The target, a transcriptional regulator: MPAMPSGIPACPDTSRRHRLAAQLADMIPGAATIRVSLTDPAQVWPHPHTIVQDEAGRSMELGRTTSRVAARWILRVWPDEDWTRPHTFRLADATLTRSDSVAAERGR

The starting binder, a nanobody (VHH): QLQLVESGGGLVQAGGSMRLSCAASGTLSVYLWGWHRQAPGKQRELVAKIHPRYATYDDSVKGRFTISRDNTKNTVYLQMNSLKVEDTAVYYCAALTIDYDIKTYWGQGTQVTVSS

Predicted starting complex, target first:
């Protein structure tokens, strides 16, 4: 049932980030970036939103369960981030960047 | 699974204070807590939410309400000061968890009535 053990520390050191990248690459072959947010427009309570792209920048369609697991794994590595703003995880270098200004420019 | 139990509601005179509590039972950790309210005939609205490091508030309650959390008791609080008749509503706690799935649990609500 759970894809990751509970109780994983909220410390994004290099090895934890790269383990995440490896696990996501196994679950979603071809994924290059995963943009995640708990969107909170106005007074609406947050809910998960993910966008996955391959190396060519094309959107990848995921099943609902896979999309939610990916979001959960990323959130657990950075539980202190403000997830009401979108962040993009890049699998190639296991980095997380805030994407509400940069990703909009790329995502025409 | 997570069950939420609200307490602390009731009648209070305008200008008075009241503290709401919401305790979660179960094994899941709560990532983000919220307090919502719904007045008769109105849509439910977010009053306050608390992330592990910070809280945010609706403008109508800023400076009067304070949300806080006690992770050792798996409990969220809403301290309401300088209450106004307009604060009369059913107040609901919400808990967002990320352990097994990203899921929101809701309390059943507690009535707050502010009399003039």
């Amino acid at each position: 049932m759970p894809a990751m053990p509970s109780g994983i520390p909220a410390c994004p050191d290099t090895s934890r980030r790269h383990r995440l990248a490896a696990q996501l690459a196994d679950m979603i072959p071809g994924a290059a970036t995963i943009r995640v947010s708990l969107t909170d427009p106005a007074q609406v309570w947050p809910h998960p939103h993910t966008i996955v792209q391959d190396e060519a920048g094309r959107s990848m369609e995921l099943g609902r369960t896979t999309s939610r697991v990916a979001a959960r794994w990323i959130l657990r590595v950075w539980p202190d981030e403000d997830w009401t703003r979108p962040h993009t995880f890049r699998l190639a270098d296991a980095t997380l960047t805030r994407s509400d200004s940069v990703a909009a420019e790329r995502g025409r | 699974q997570l069950q939420l139990v609200e307490s602390g509601g009731g009648l209070v005179q305008a200008g008075g204070s009241m503290r709401l509590s919401c305790a979660a039972s179960g094994t899941l950790s709560v990532y983000l807590w919220g307090w919502h309210r719904q007045a008769p005939g109105k849509q439910r609205e977010l009053v306050a939410k608390i992330h592990p490091r910070y809280a945010t508030y609706d403008d109508s309650v800023k400076g009067r309400f304070t949300i806080s959390r006690d992770n050792t008791k798996n409990t969220v609080y809403l301290q309401m000061n300088s209450l106004k008749v307009e604060d009369t509503a059913v107040y609901y706690c919400a808990a967002l968890t990320i352990d097994y799935d990203i899921k929101t649990y809701w309390g059943q609500g507690t009535q707050v009535t502010v009399s003039s």

All structures and binding outcomes here were computed, not measured. Residues are numbered sequentially along each chain, not by an antibody scheme.

The target's site comprised a loop around W45, a basic helix carrying R68, R72, L75 and R76, and an acidic loop from P79 to T84. In the starting model, binder L32, H36, L46, A94, L96, T104 and W106 surrounded target W45. CDR3 lay against the helix, while CDR1 and CDR2 met the acidic loop. Each mutant was compared with the parent sequence, meaning the best design up to that point.

## Mutant 1

Y31R+T104V was predicted to bind far more weakly and was dropped. Binder Y31 had rested against target L38, P79 and W83 and hydrogen-bonded to the E81 backbone, while binder T104 had hydrogen-bonded to target W45. The mutant could not be placed reliably. Arginine may have been a poor match for that nonpolar patch, and valine lacks threonine's hydroxyl.

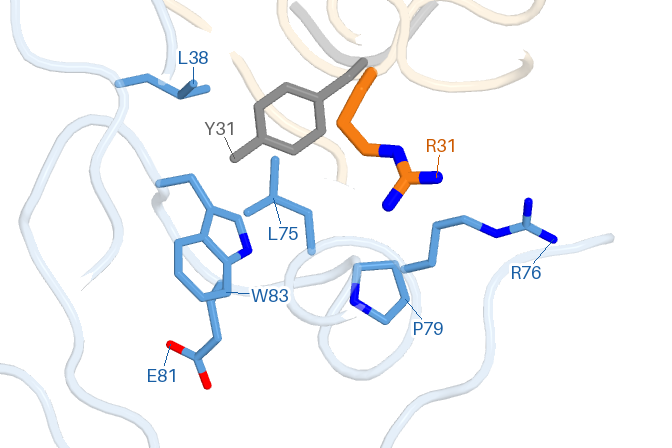
Y31R near target L38, P79, E81 and W83, with the old side chain gray, the new one orange and target residues blue. The close-ups each come from a single predicted structure, whose polar contacts are dashed; only those that persist from model to model count as bonds in the text.

## Mutant 2

With R53S+I98D+D101W+T104Q, computed binding went down sharply, and the parent sequence stayed. Binder R53 had contacted target D80, I98 had covered target L75 and R76, D101 had paired with target R68, and T104 had met target W45. No dependable complex emerged. Losing both a hydrophobic contact and a salt bridge on the helix was one plausible cause.

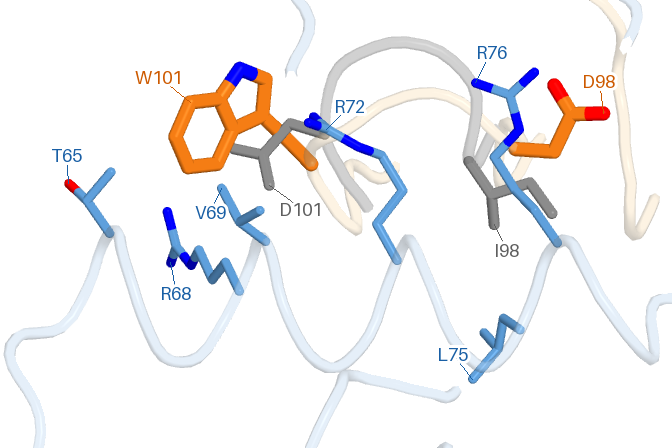
D101W and I98D laid onto the parent's pose, beside target T65, R68, R72, L75 and R76.

## Mutant 3

L96V+I98A was a much poorer predicted binder and was discarded. Binder L96 had leaned on target W45, and I98 on target L75 and R76. Both replacements were still nonpolar but smaller. Their contacts were uncertain, though the result suggested that CDR3 needed side-chain reach at one or both positions.

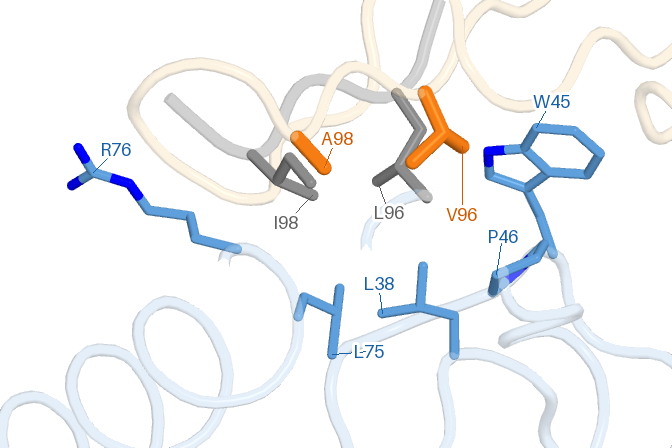
I98A and L96V with target L38, W45, P46, L75 and R76.

## Mutant 4

I98D+D101Q was computed to be highly unfavorable and was not kept. It put a charge where binder I98 had met target L75 and R76, and removed the charge that had paired with target R68. The binding geometry was unresolved. Even on a basic helix, aspartate may have been costly next to leucine, but the two mutations were not separated.

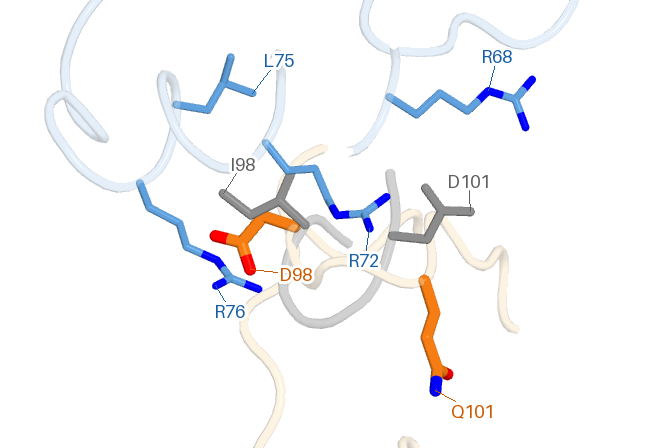
I98D and D101Q beside target R68, R72, L75 and R76.

## Mutant 5

Y31E+R53L+Y54H+Y100P was predicted to be strongly deleterious, leaving the parent sequence in place. Binder Y31, R53 and Y54 had all touched the target's acidic loop, and the Y100 backbone had hydrogen-bonded to target R72. Without a trustworthy model, explanations were tentative: glutamate could have been repelled near target E81, and proline could have distorted CDR3.

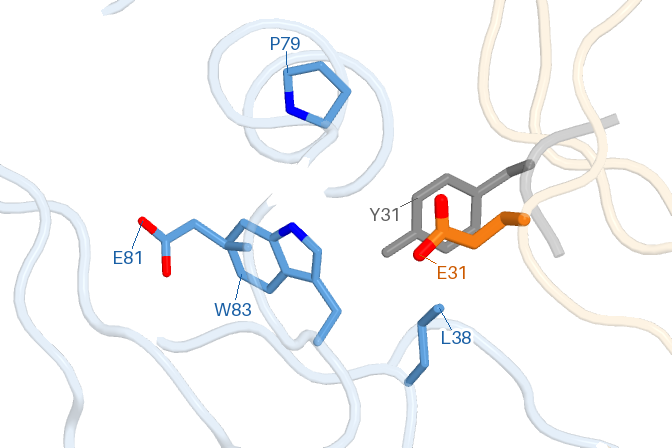
Y31E among target L38, P79, E81 and W83.

## Mutant 6

Y100D was predicted to be neutral and was not carried forward. Binder D100 made the same backbone hydrogen bond to target R72 as the tyrosine had. A main-chain contact requires no particular side chain, which probably explained why such different residues fared alike.

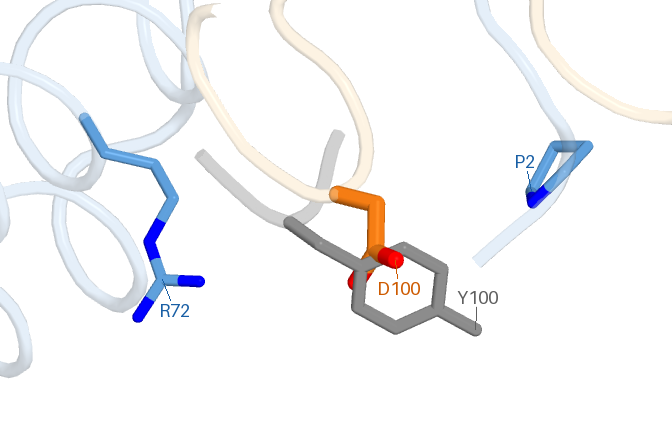
Y100D with target P2 and R72.

## Mutant 7

P52Y+R53Y+A94M+Y100V was predicted to bind more weakly and was set aside. Binder P52 had grazed target P79 and D80, R53 had contacted target D80, and A94 had sat against target W45. Binder Y100 had acted through its backbone. The new arrangement was uncertain, but added bulk at 52 or 94 may have crowded the interface.

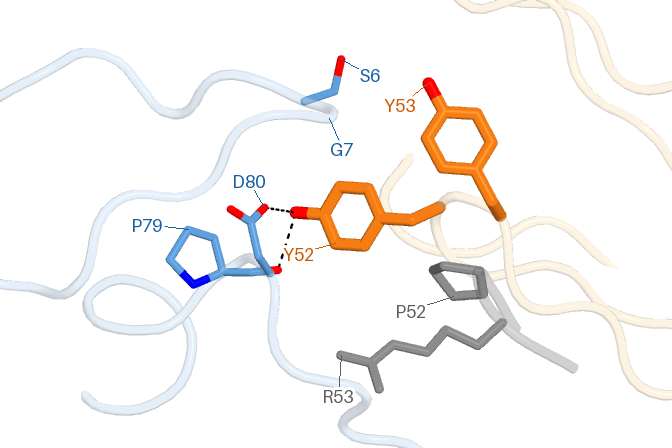
P52Y and R53Y near target S6, G7, P79 and D80.

## Mutant 8

Y31H+P52A left computed binding about the same, so the parent sequence was retained. Binder H31 kept target P79 but gave up L38, W83 and the hydrogen bond to E81, while binder A52 settled against target D80. Elsewhere, binder D99 gained a salt bridge with target R76, and Y54 lost its hydrogen bond to target D82. Gains and losses may have offset each other.

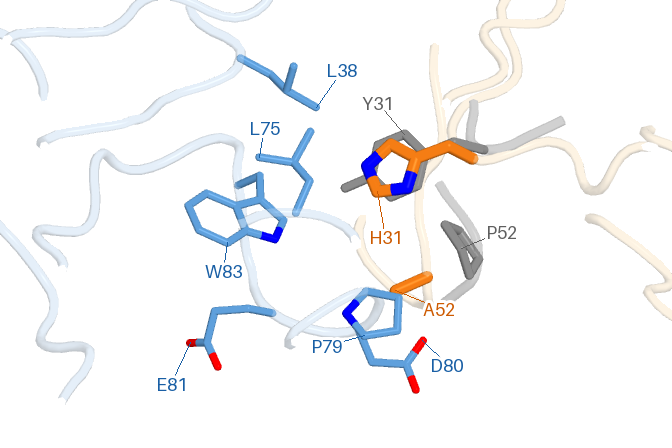
Y31H and P52A with target L38, P79, D80, E81 and W83.

## Mutant 9

Computed binding fell steeply for K49M+R53D+Y100D+I102D, which was rejected. Binder K49 had formed a salt bridge with target D40, and I102 had nestled against target P48, A71 and R72. No reliable placement was found. Y100D had been neutral alone, so likelier causes were the missing salt bridge, a buried charge at 102, or repulsion between binder D53 and target D80.

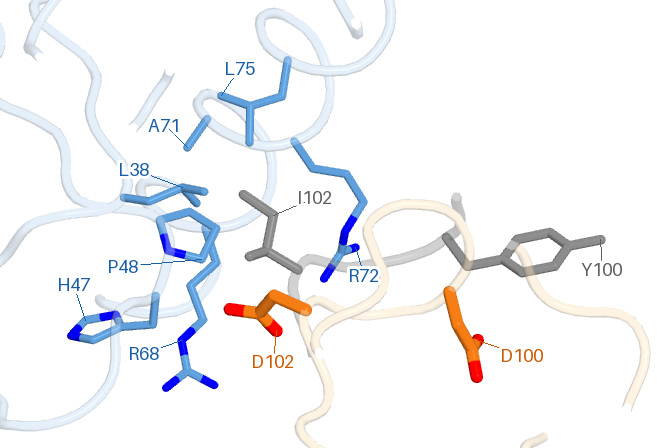
I102D and Y100D near target H47, P48, R68, A71 and R72.

## Mutant 10

R53H was predicted to bind more tightly and became the parent sequence. Binder R53 had lain against target D80, whereas H53 lay against D82. Binder Y54 moved its hydrogen bond from target D82 to T84, L32 gained target P46, and I98 gained target P79, while H51 lost its bond to the target E81 backbone. Charge would not explain a gain from removing arginine beside an acidic loop, so the compact ring may have let the binder seat better.

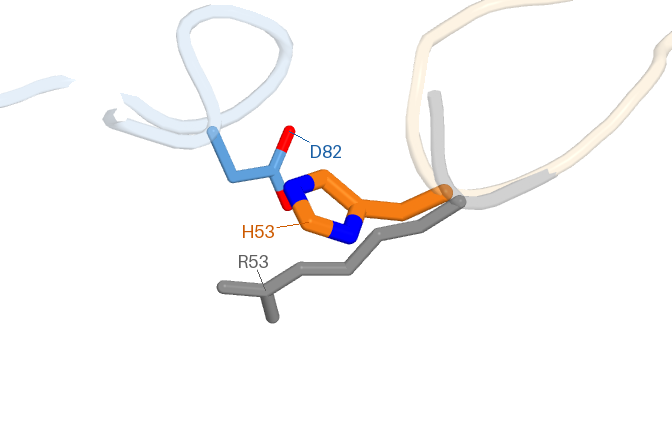
R53H beside target D82, with the old binder laid onto the new pose.

## Mutant 11

H51W+L96N+Y100F+T104R was a far poorer predicted binder than the R53H parent sequence and was dropped. Binder L96 and T104 had flanked target W45, H51 had touched target T84, and Y100 had only brushed target R72. The mutant's contacts could not be assigned. Asparagine and arginine may have disrupted packing around target W45, and tryptophan may have been too large at 51.

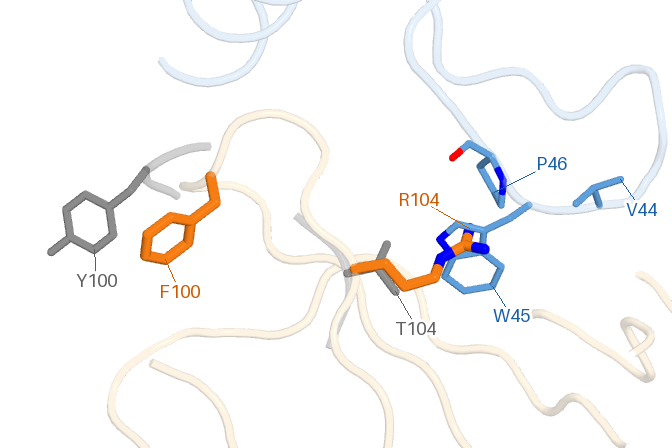
Y100F and T104R laid onto the parent's pose, with target V44, W45 and P46.

## Mutant 12

H51N+D101Q was computed to be unfavorable and was not kept. Binder H51 had rested on target T84, but N51 scarcely reached D82 or T84. In this parent, binder D101 had formed its salt bridge with target R72, which Q101 only skimmed. Binder I102 also lost a backbone hydrogen bond to target R68. Looser contact with either the loop or the helix could have accounted for the decline.

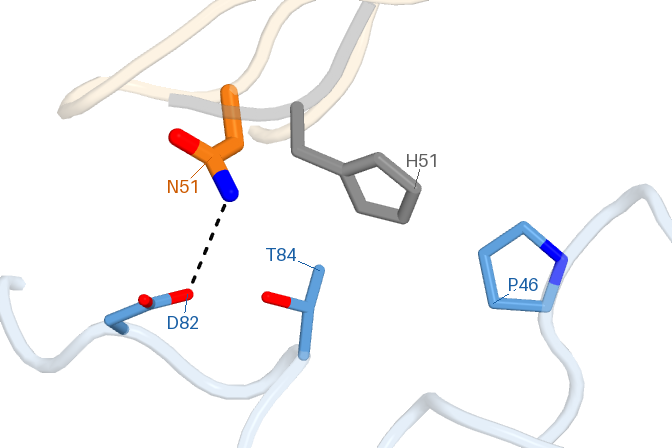
H51N near target P46, D82 and T84.

## Mutant 13

With H51V+Y54H, computed binding went up greatly, and both mutations entered the parent sequence. Binder V51 contacted target D82 instead of T84, while H54 lost the tyrosine's hydrogen bond to T84 and hardly touched D82. Binder H36 gained a hydrogen bond to the target V44 backbone, I98 traded target P79 for R76, and H53 left target D82. These contacts did not readily explain so large a gain, although a small nonpolar residue at 51 may have fitted the loop better.

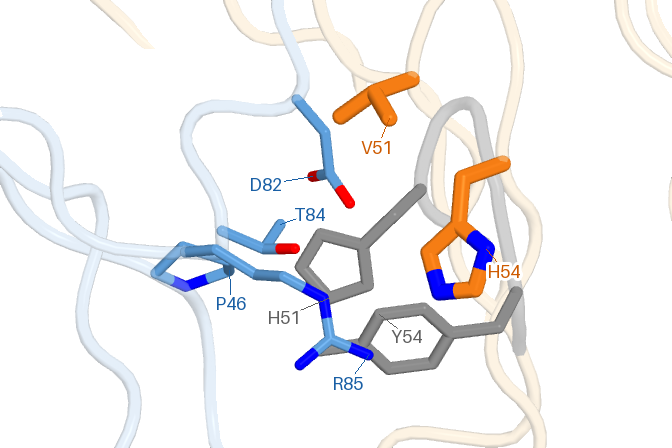
H51V and Y54H with target P46, D82, T84 and R85.

## Mutant 14

Y31F+K49Y+P52A+H54Y was a better predicted binder and replaced the parent sequence. Binder F31 gave up target L38 and the tyrosine's hydrogen bonds to the E81 and W83 backbone, fitting instead against L75, P79 and W83. Binder K49 had by then made only marginal contact, whereas Y49 covered target L38, P46 and T84. Binder A52 closed on target D80, and the restored Y54 lay along target E81 and D82.

Elsewhere, the backbone hydrogen bond to target R72 passed from binder Y100 to I98, and binder H36 lost its bond to target V44. Broader packing on nonpolar surface probably helped, but no single mutation could be credited.

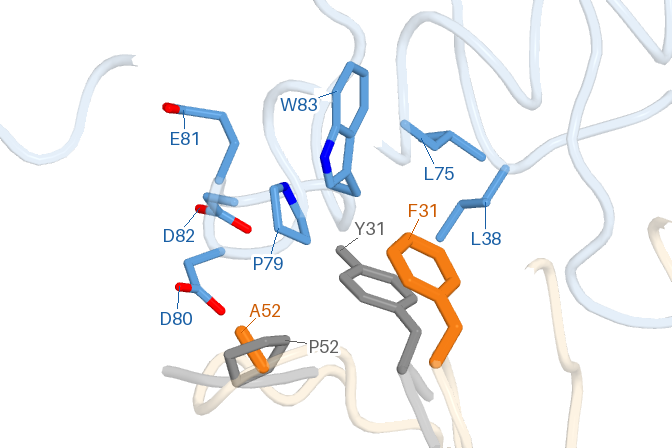
Y31F and P52A among target L38, L75, P79, D80 and W83.

## Mutant 15

D101W+I102W was predicted to be deleterious, and the parent sequence stood. Binder D101 had been only loosely near target R68 and R72, and W101 reached target T65. Binder W102 kept the isoleucine's neighbors, target H47, P48, R68 and R72, and added A71 and L75. However, binder D99 lost its backbone hydrogen bonds to target R72 and R76. The large rings may have gained contact at the price of lifting part of CDR3 off the helix.

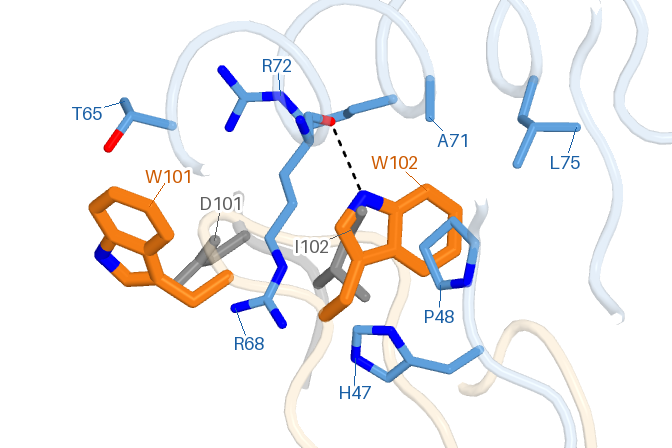
I102W and D101W with target H47, P48, T65, R68, R72 and L75.

## Mutant 16

F31L was predicted to bind more weakly and was not adopted. Binder L31 still met target L75 and P79 but no longer reached W83. A new contact between binder I98 and target R72 apparently did not compensate. Phenylalanine probably filled this patch better, although H31 had also lost W83 without a net penalty, in an earlier parent and alongside P52A.

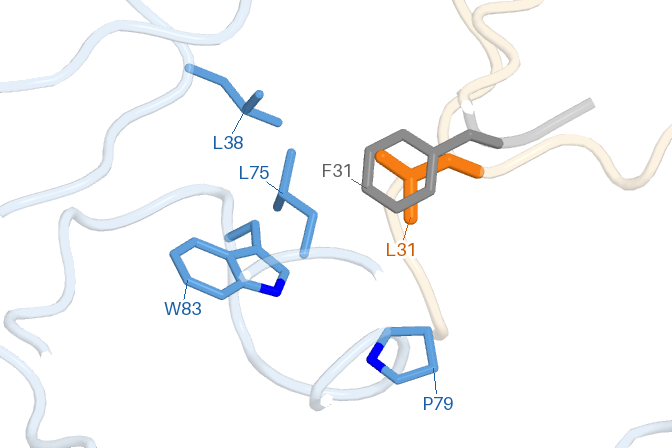
F31L near target L38, L75, P79 and W83.

## Best design and target preferences

Mutant 14 was the best overall, differing from the start by Y31F+K49Y+H51V+P52A+R53H. It was predicted to bind far more tightly than the starting nanobody, and its interface was modelled with confidence.

Its sequence: QLQLVESGGGLVQAGGSMRLSCAASGTLSVFLWGWHRQAPGKQRELVAYIVAHYATYDDSVKGRFTISRDNTKNTVYLQMNSLKVEDTAVYYCAALTIDYDIKTYWGQGTQVTVSS

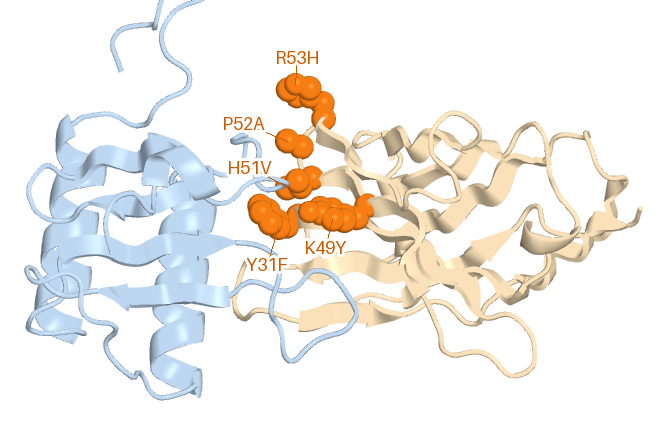
The whole final complex, with the target pale blue, the binder pale orange and side chains that differ from the start as orange spheres.

The predictions favored a binder that covered the nonpolar patches among this target's charges. In the best design, aromatic F31 lay on target L75, P79 and W83, and aromatic Y49 on target L38, P46 and T84. The binder's framework rings H36 and W106, never varied, held target W45. Along the acidic loop, fit appeared to matter more than opposite charge: the favored CDR2 combined small nonpolar V51 and A52 with Y54, and histidine rather than arginine at 53.

On the helix, the predictions favored retaining medium-sized hydrophobic side chains at binder I98 and I102, supported by CDR3 backbone hydrogen bonds and a salt bridge from binder D99 to target R76. Position 100 tolerated aspartate as well as tyrosine.

They argued against leucine at 31 and, less certainly because the mutations came in groups, against charges at 31, 98 or 102, smaller or polar residues at 96 and 98, replacing T104, and paired tryptophans at 101 and 102.